The target is a cupin domain-containing protein from the Asgard group of archaea. Its site spans β-strands that expose tyrosines and histidines, bordered by loops rich in lysine and arginine.

Target sequence: MINIKEKCDNSKKKEFYYGAKINKKIKDAYLGMGYLEPNENNRKIGPGRRHEEILFILNGKLKLRGKSEEIILNEGDVYFLSDGNKIKLENLSESRSYFIIAGGHTKHHKH

The starting design, a helical minibinder of 78 residues: DEEKEEIVVKIAKLIIKEAVKIVKEFSKYDNGEYRKIYKEIYDILADFIDYLLEHGDISHQSAKELEDLVDEIDEFAQ

Here is the predicted structure of the unmutated complex.
């Protein structure tokens, strides 16, 4: 049993991901948690190649900057990050803002 | 375990950093002619990271760190 919030809070990277490295029975799924401190304004997140992620705002308020868009995400909002799509987060709250990442492998598109 | 992962990640970082360095150096002189080769290098390194991840050899945290290094090649491939 792993408490990912506890792991996340104690992480120097301010993020923790639960997946195949920790549980070898896992094939594709992973779940992560992260947080931004107040005044943090350039946190890069998003899936790597052949992965996609759903970003969920657990609490607080985050500004998302993509290649051609900016949006504000509030507690409970979700945002889909397609294969390889990385974005930047900014904390608009005066306290820590927490997020959840649910992710998985995508189909190979090169075949 | 963690000690094995640290070794794997350290080796992967060395490989990726050297590849990035070489691509950056060549890109100064090639007038974009080798863009396709840079994309192939990018794809191979991304596949390598994905392989390590799928086999449970590295964590998603480590994979994201390695991807950040590989992403330095992407701008030269486009």
């Amino acid at each position: 049993m792993i408490n990912i919030k506890e792991k996340c809070d104690n992480s120097k990277k301010k993020e923790f991901y639960y997946g195949a490295k920790i549980n070898k029975k896992i094939k594709d799924a992973y779940l992560g948690m992260g947080y931004l401190e107040p005044n943090e304004n350039n946190r890069k997140i998003g899936p790597g190649r052949r992965h996609e992620e759903i970003l969920f705002i657990l609490n607080g308020k985050l500004k998302l900057r993509g290649k051609s868009e900016e949006i504000i995400l509030n507690e409970g909002d979700v945002y889909f990050l397609s294969d390889g799509n990385k974005i930047k987060l900014e904390n608009l709250s005066e306290s820590r803002s927490y997020f959840i990442i649910a992710g998985g492998h995508t189909k190979h598109h090169k075949h | 375990d963690e000690e094995k992962e640290e070794i794997v990640v350290k080796i992967a970082k060395l490989i990726i950093k050297e590849a990035v360095k070489i691509v950056k150096e060549f890109s100064k002189y090639d007038n974009g002619e080798y863009r396709k080769i840079y994309k192939e290098i990018y794809d191979i390194l991304a596949d390598f990271i994905d392989y390590l991840l799928e086999h449970g050899d590295i964590s998603h945290q480590s994979a994201k760190e390695l991807e950040d290094l590989v992403d330095e090649i992407d701008e030269f491939a486009q």

All structures and binding effects here come from computed models of the complex, not from measurement.

At the outset, the binder's third helix lays His60, Gln61 and Lys64 against target Tyr17, while its Asp68 and Asp71 pair with target Lys44 and Lys86. On the second helix, Asp43 and Asp47 engage target Arg49. Each mutant is made from the template, meaning the best design so far, and every substitution is in the binder.

The first mutant, with tyrosine in place of Asp50 and tryptophan in place of both Ile58 and Lys64, is predicted to bind far more weakly than the template. Asp50 had hydrogen-bonded to target His105, and Lys64 had reached along target Tyr17 to the Gly46 backbone and Glu53. The mutant has no reliable placement. An indole cannot replace that lysine's salt bridge, although any of these bulky rings could be responsible.

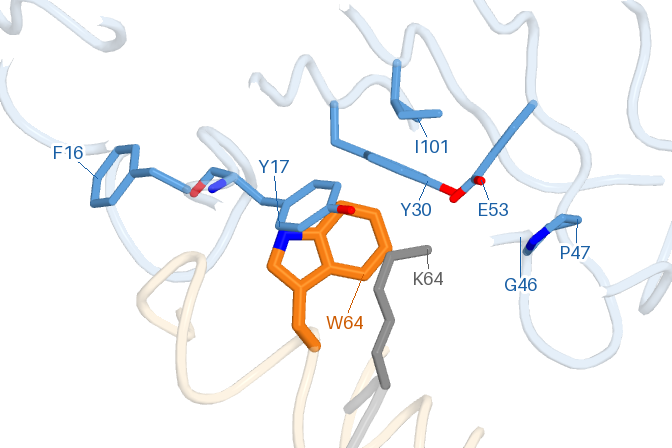
Tryptophan (orange) in place of Lys64 (gray), overlaid on the template's pose, with target residues including Tyr17, Gly46 and Glu53 in blue. These views use one predicted model apiece and draw its polar contacts as dashes; only those that persist from model to model count as bonds in the text.

The predicted verdict on histidine in place of Leu53 and tyrosine in place of His60 is reduced binding. His60 had rested against target Tyr17 and Tyr30, while Leu53 only grazed target Ala20 and His51. A larger ring at 60 or a polar group at 53 might fit poorly, but the new arrangement is too uncertain to tell.

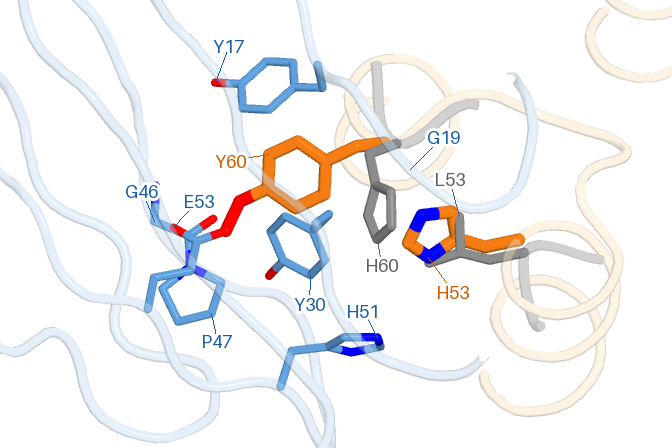
Tyrosine in place of His60 and histidine in place of Leu53, with target Tyr17, Tyr30 and His51.

Putting glutamate in place of Asp43, serine in place of His60 and alanine in place of Asp68 is expected to impair binding. No dependable complex emerges, so we can only reason from the old contacts. Serine offers little surface to the target tyrosines, alanine cannot pair with target Lys44 and Lys86, and glutamate may shift the charge that met target Arg49.

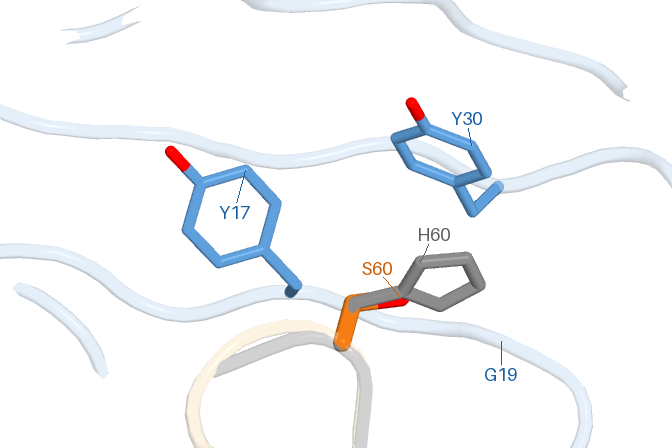
Serine in place of His60, overlaid on the template's pose beside target Tyr17, Gly19 and Tyr30.

If tyrosine in place of Gln61 and phenylalanine in place of Ala63 are engineered into this binder, the target is expected to find it a looser partner. Gln61 had lain against target Lys13 and Tyr17, and Ala63 had no steady contact. The mutant does not dock convincingly, and the contacts do not explain why.

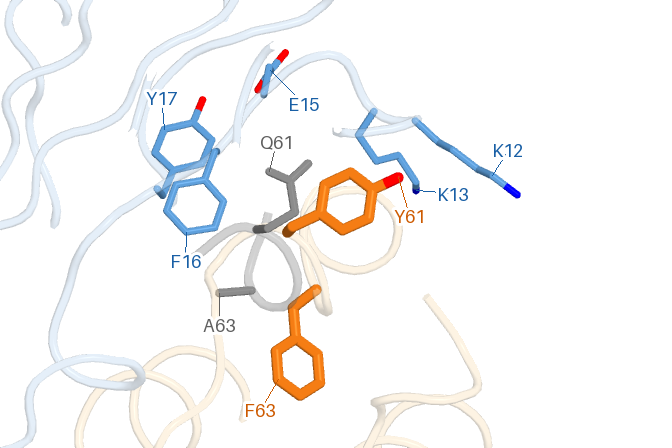
Tyrosine in place of Gln61 and phenylalanine in place of Ala63, overlaid on the template's pose, with target Lys13, Glu15 and Tyr17.

When glycine in place of Asp1 and isoleucine in place of His60 are modeled, the complex is essentially unaffected. The backbone hydrogen bond from residue 1 to target Lys21 fades to a glancing contact, while isoleucine covers target Tyr17 and Tyr30 as histidine did. This suggests that nonpolar surface can stand in for the imidazole here. The starting design remains the template.

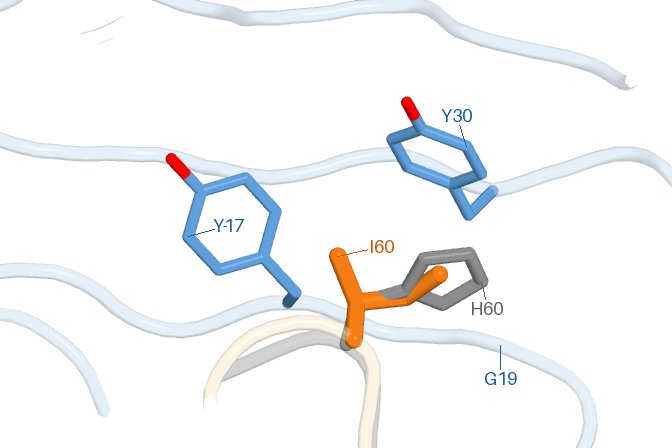
Isoleucine in place of His60, with target Tyr17, Gly19 and Tyr30.

With threonine in place of Asp43, alanine in place of Leu53 and arginine in place of Glu65, the binder is expected to bind less tightly. Asp43 had formed a salt bridge with target Arg49, and Glu65 with target Lys13. The new pose is unreliable, but removing acids and adding a cation plausibly works against so basic a site.

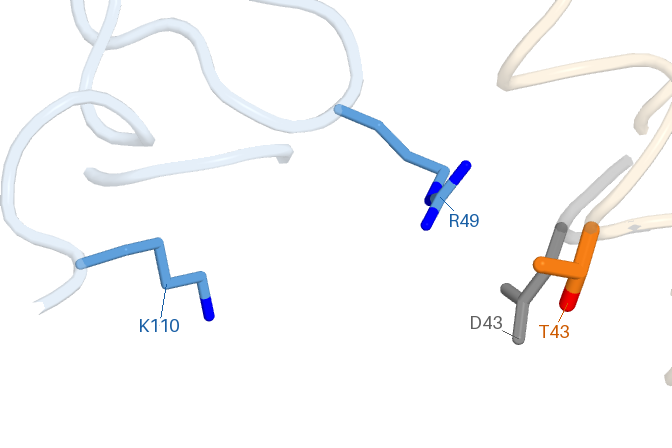
Threonine in place of Asp43, with target Arg49 and Lys110.

The mutant with glycine in place of Ala46, tyrosine in place of Gln61 and arginine in place of Lys64 is predicted to bind more strongly, and it becomes the template. Arg64 trades the lysine's links to target Gly46 and Glu53 for a salt bridge with Glu15, a hydrogen bond to Tyr17 and contact with Ile45 and Lys86. Tyr61 spreads across target Lys13, Glu15 and Tyr17. The broad guanidinium and the ring may together cover this patch better, though neither is tested alone. Meanwhile binder Gly46 nearly loses touch with target Arg49, and binder Glu54 gives up its hydrogen bond to target His105.

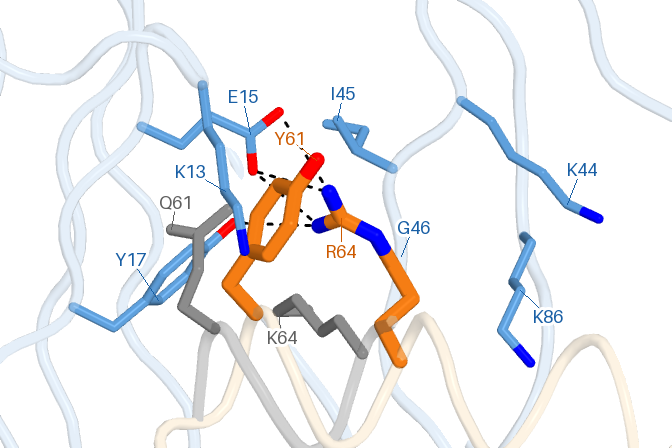
Arginine in place of Lys64 and tyrosine in place of Gln61, with target Lys13, Glu15, Tyr17, Ile45 and Lys86.

The computed verdict on phenylalanine in place of Ala63 and aspartate in place of Glu67 is improved binding, and both are carried forward. Phe63 reaches target Gly48 and His51, where a glycine's exposed backbone and an imidazole offer flat surfaces to a ring. Glu67 had simply leaned on Gly48; the shorter Asp67 also hydrogen-bonds to the target's Arg49 backbone and pairs with its Lys86. Phe63 and Tyr61 fared worse together on the starting design, so their value seems to depend on neighbors such as Arg64 or Asp67.

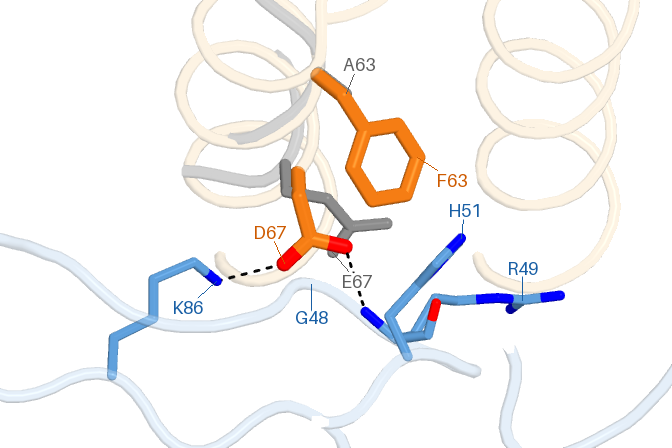
Aspartate in place of Glu67 and phenylalanine in place of Ala63, with target Gly48, Arg49, His51 and Lys86.

Introducing valine in place of both Ala12 and Leu53, with glutamine in place of Glu72, is predicted to improve binding, and this mutant is the new template. Positions 12 and 72 make no steady target contact, and Val53 only brushes target His51, on which the leucine had come to rest. Elsewhere, binder Tyr42 meets target Arg49, and binder Asp50 and Glu54 engage target His105, though Asp68 lets go of target Lys86. The second helix may be settling differently, making the benefit indirect.

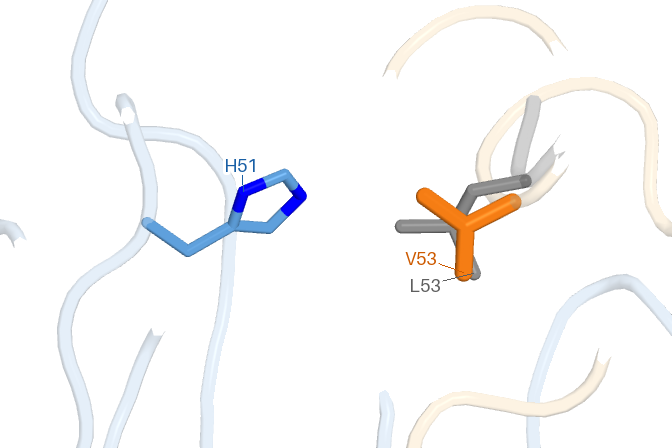
Valine in place of Leu53, with target His51.

Given lysine in place of Glu54, tyrosine in place of Asp57 and lysine in place of Phe63, the binder is predicted to make a far looser partner. Lys63 still lies along target Gly48 and His51 and even bonds to the Arg49 backbone. However, residue 54 leaves target His105 and His109, Asp50 loses its hydrogen bond to His105, and Asp67 parts from target Lys86. Position 57 stays peripheral. Added positive charge facing a basic surface is a likely cause.

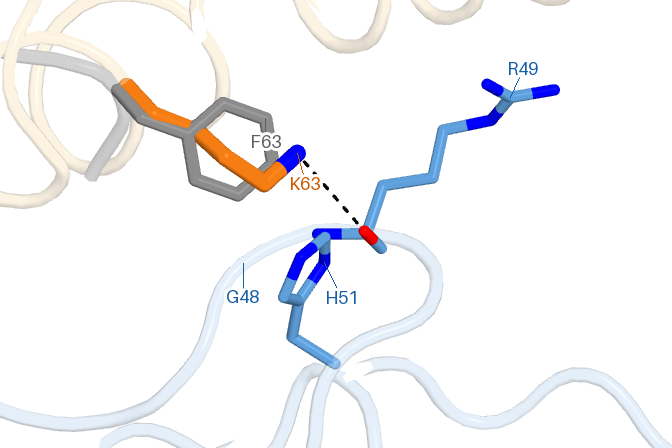
Lysine in place of Phe63, with target Gly48, Arg49 and His51.

When glutamate in place of Asp43 and isoleucine in place of both Gly56 and His60 are modeled, the complex is greatly destabilized. It no longer has a trustworthy geometry. Ile60 was tolerated earlier, albeit on another template, so suspicion falls more on its companions. Gly56 had offered its backbone to target Lys24 from a loop that may not accept a β-branched residue, and Glu43, which lengthens a partner of target Arg49, has already appeared in a poorer mutant.

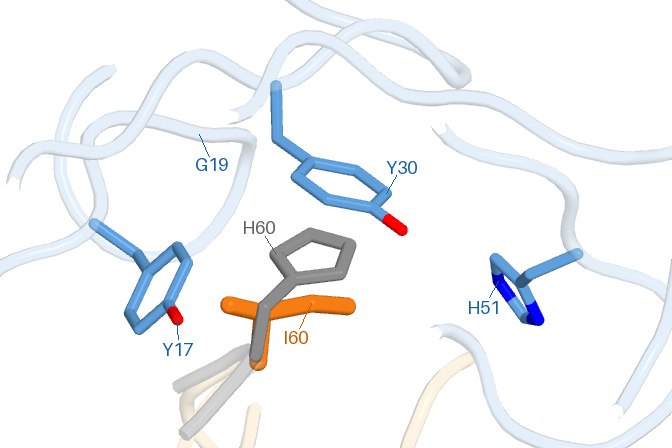
Isoleucine in place of His60, with target Tyr17, Tyr30 and His51.

With lysine in place of Glu5, arginine in place of Tyr42 and threonine in place of Phe63, the binder is expected to bind much less tightly. Glu5 had touched target Lys21, and Tyr42 target Arg49, so each new cation would face a like charge. Threonine also lacks the ring that covered target Gly48 and His51. These remain inferences, since the mutant cannot be placed with confidence.

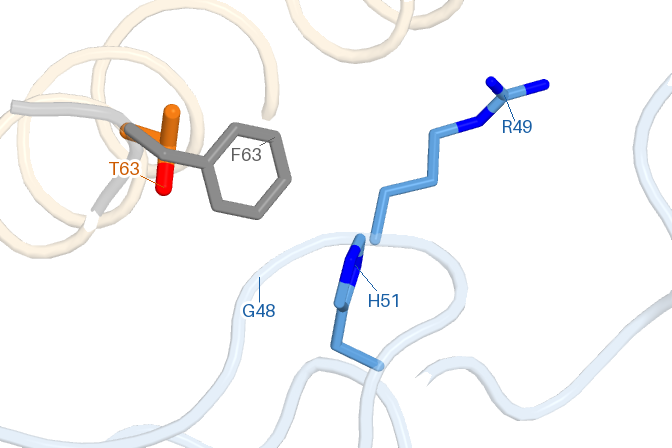
Threonine in place of Phe63, overlaid on the template's pose beside target Gly48, Arg49 and His51.

The mutant with serine in place of Glu54 and glutamate in place of Asp71 is expected to bind more strongly, and it takes over as template. Glu54 had lain against target His105 and His109, and Asp71 had paired with target Lys86. Both replacements merely skim the target, so the contacts do not account for the gain, though they suggest the old interactions were dispensable.

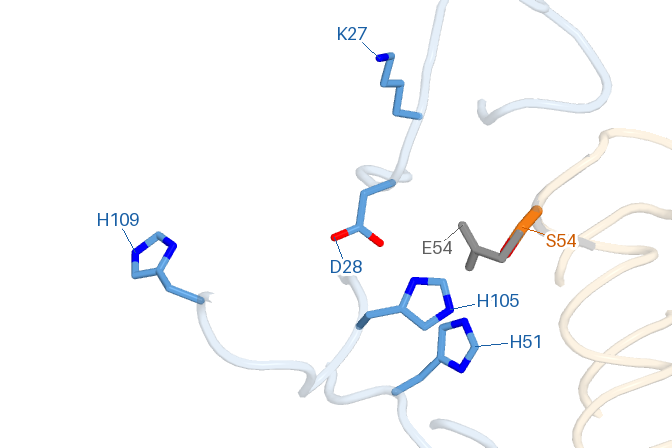
Serine in place of Glu54, with target residues including Lys27, His105 and His109.

For arginine in place of Phe63 and asparagine in place of Asp68, the predicted verdict is sharply reduced binding. Arg63 keeps contact with target His51 and finds target Tyr30 and Glu53, but leaves Gly48. The neutral Asn68 loses the salt bridge to target Lys44, and binder Arg64 and Asp67 both disengage from target Lys86. The new polar contacts apparently cannot repay these losses along the third helix.

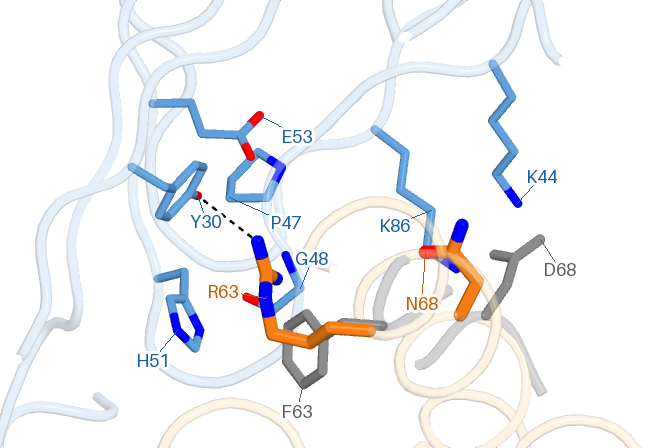
Arginine in place of Phe63 and asparagine in place of Asp68, with target Tyr30, Lys44, His51, Glu53 and Lys86.

Combining proline in place of Glu5, threonine in place of Asp47 and isoleucine in place of Asp68 is predicted to impair binding severely. The original acids had paired with target Lys21, Arg49 and Lys44, respectively, and the model finds no settled pose without them. Lost charge pairing is a reasonable explanation, and proline may also distort the first helix.

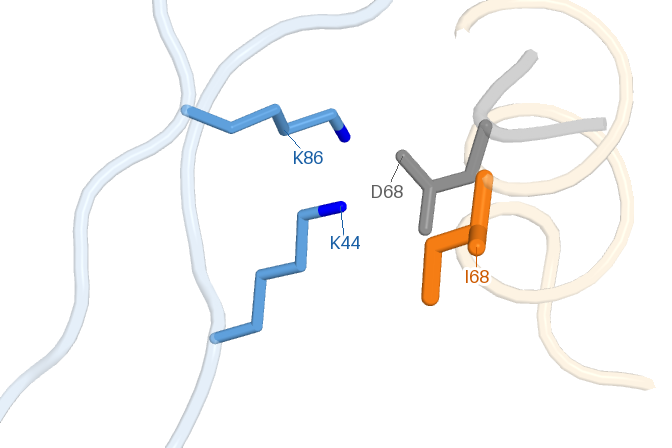
Isoleucine in place of Asp68, with target Lys44 and Lys86.

If isoleucine in place of Glu5 and valine in place of Phe63 are built in, the target is expected to find the binder a much looser partner. Again the docking is uncertain. Isoleucine cannot keep the salt bridge to target Lys21, and valine, though hydrophobic, is a poor helix former and may be too short to span target Gly48 and His51.

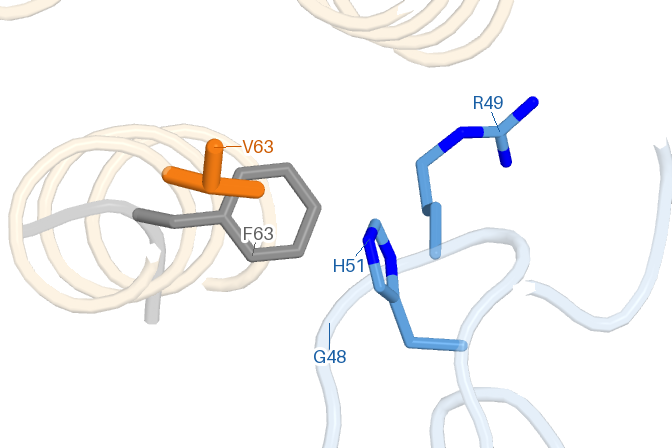
Valine in place of Phe63, with target Gly48, Arg49 and His51.

The best design overall carries Val12, Gly46, Val53, Ser54, Tyr61, Phe63, Arg64, Asp67, Glu71 and Gln72. It is predicted to bind far better than the starting design, and its interface is modeled with confidence.

Final sequence: DEEKEEIVVKIVKLIIKEAVKIVKEFSKYDNGEYRKIYKEIYDILGDFIDYLVSHGDISHYSFRELDDLVEQIDEFAQ

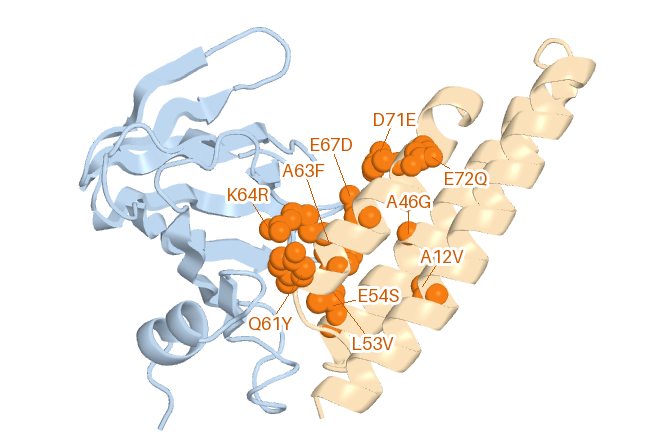
The whole final complex, with the target in pale blue, the binder in pale orange and side chains that differ from the start as orange spheres.

The predictions favor a binder whose third helix carries the center of the interface. They place histidine at 60 against target Tyr17 and Tyr30, with isoleucine a possible alternative, tyrosine at 61 across target Lys13, Glu15 and Tyr17, phenylalanine at 63 over target Gly48 and His51, and arginine at 64 reaching target Glu15 and Tyr17. The substitutions arrived in groups, so the support is for the combination.

Around this center, the models prefer acids facing the target's basic residues: Glu5 for Lys21, Asp43 and Asp47 for Arg49, Asp67 for Lys86 and Asp68 for Lys44. Binder Tyr42 against target Arg49, Asp50 against target His105 and the Gly56 backbone at target Lys24 complete the rim, while position 54 can be small and neutral. The predictions argue against adding cations opposite the basic loops, neutralizing those paired acids, crowding the loop before the third helix, and exchanging Phe63 for a basic or small β-branched side chain.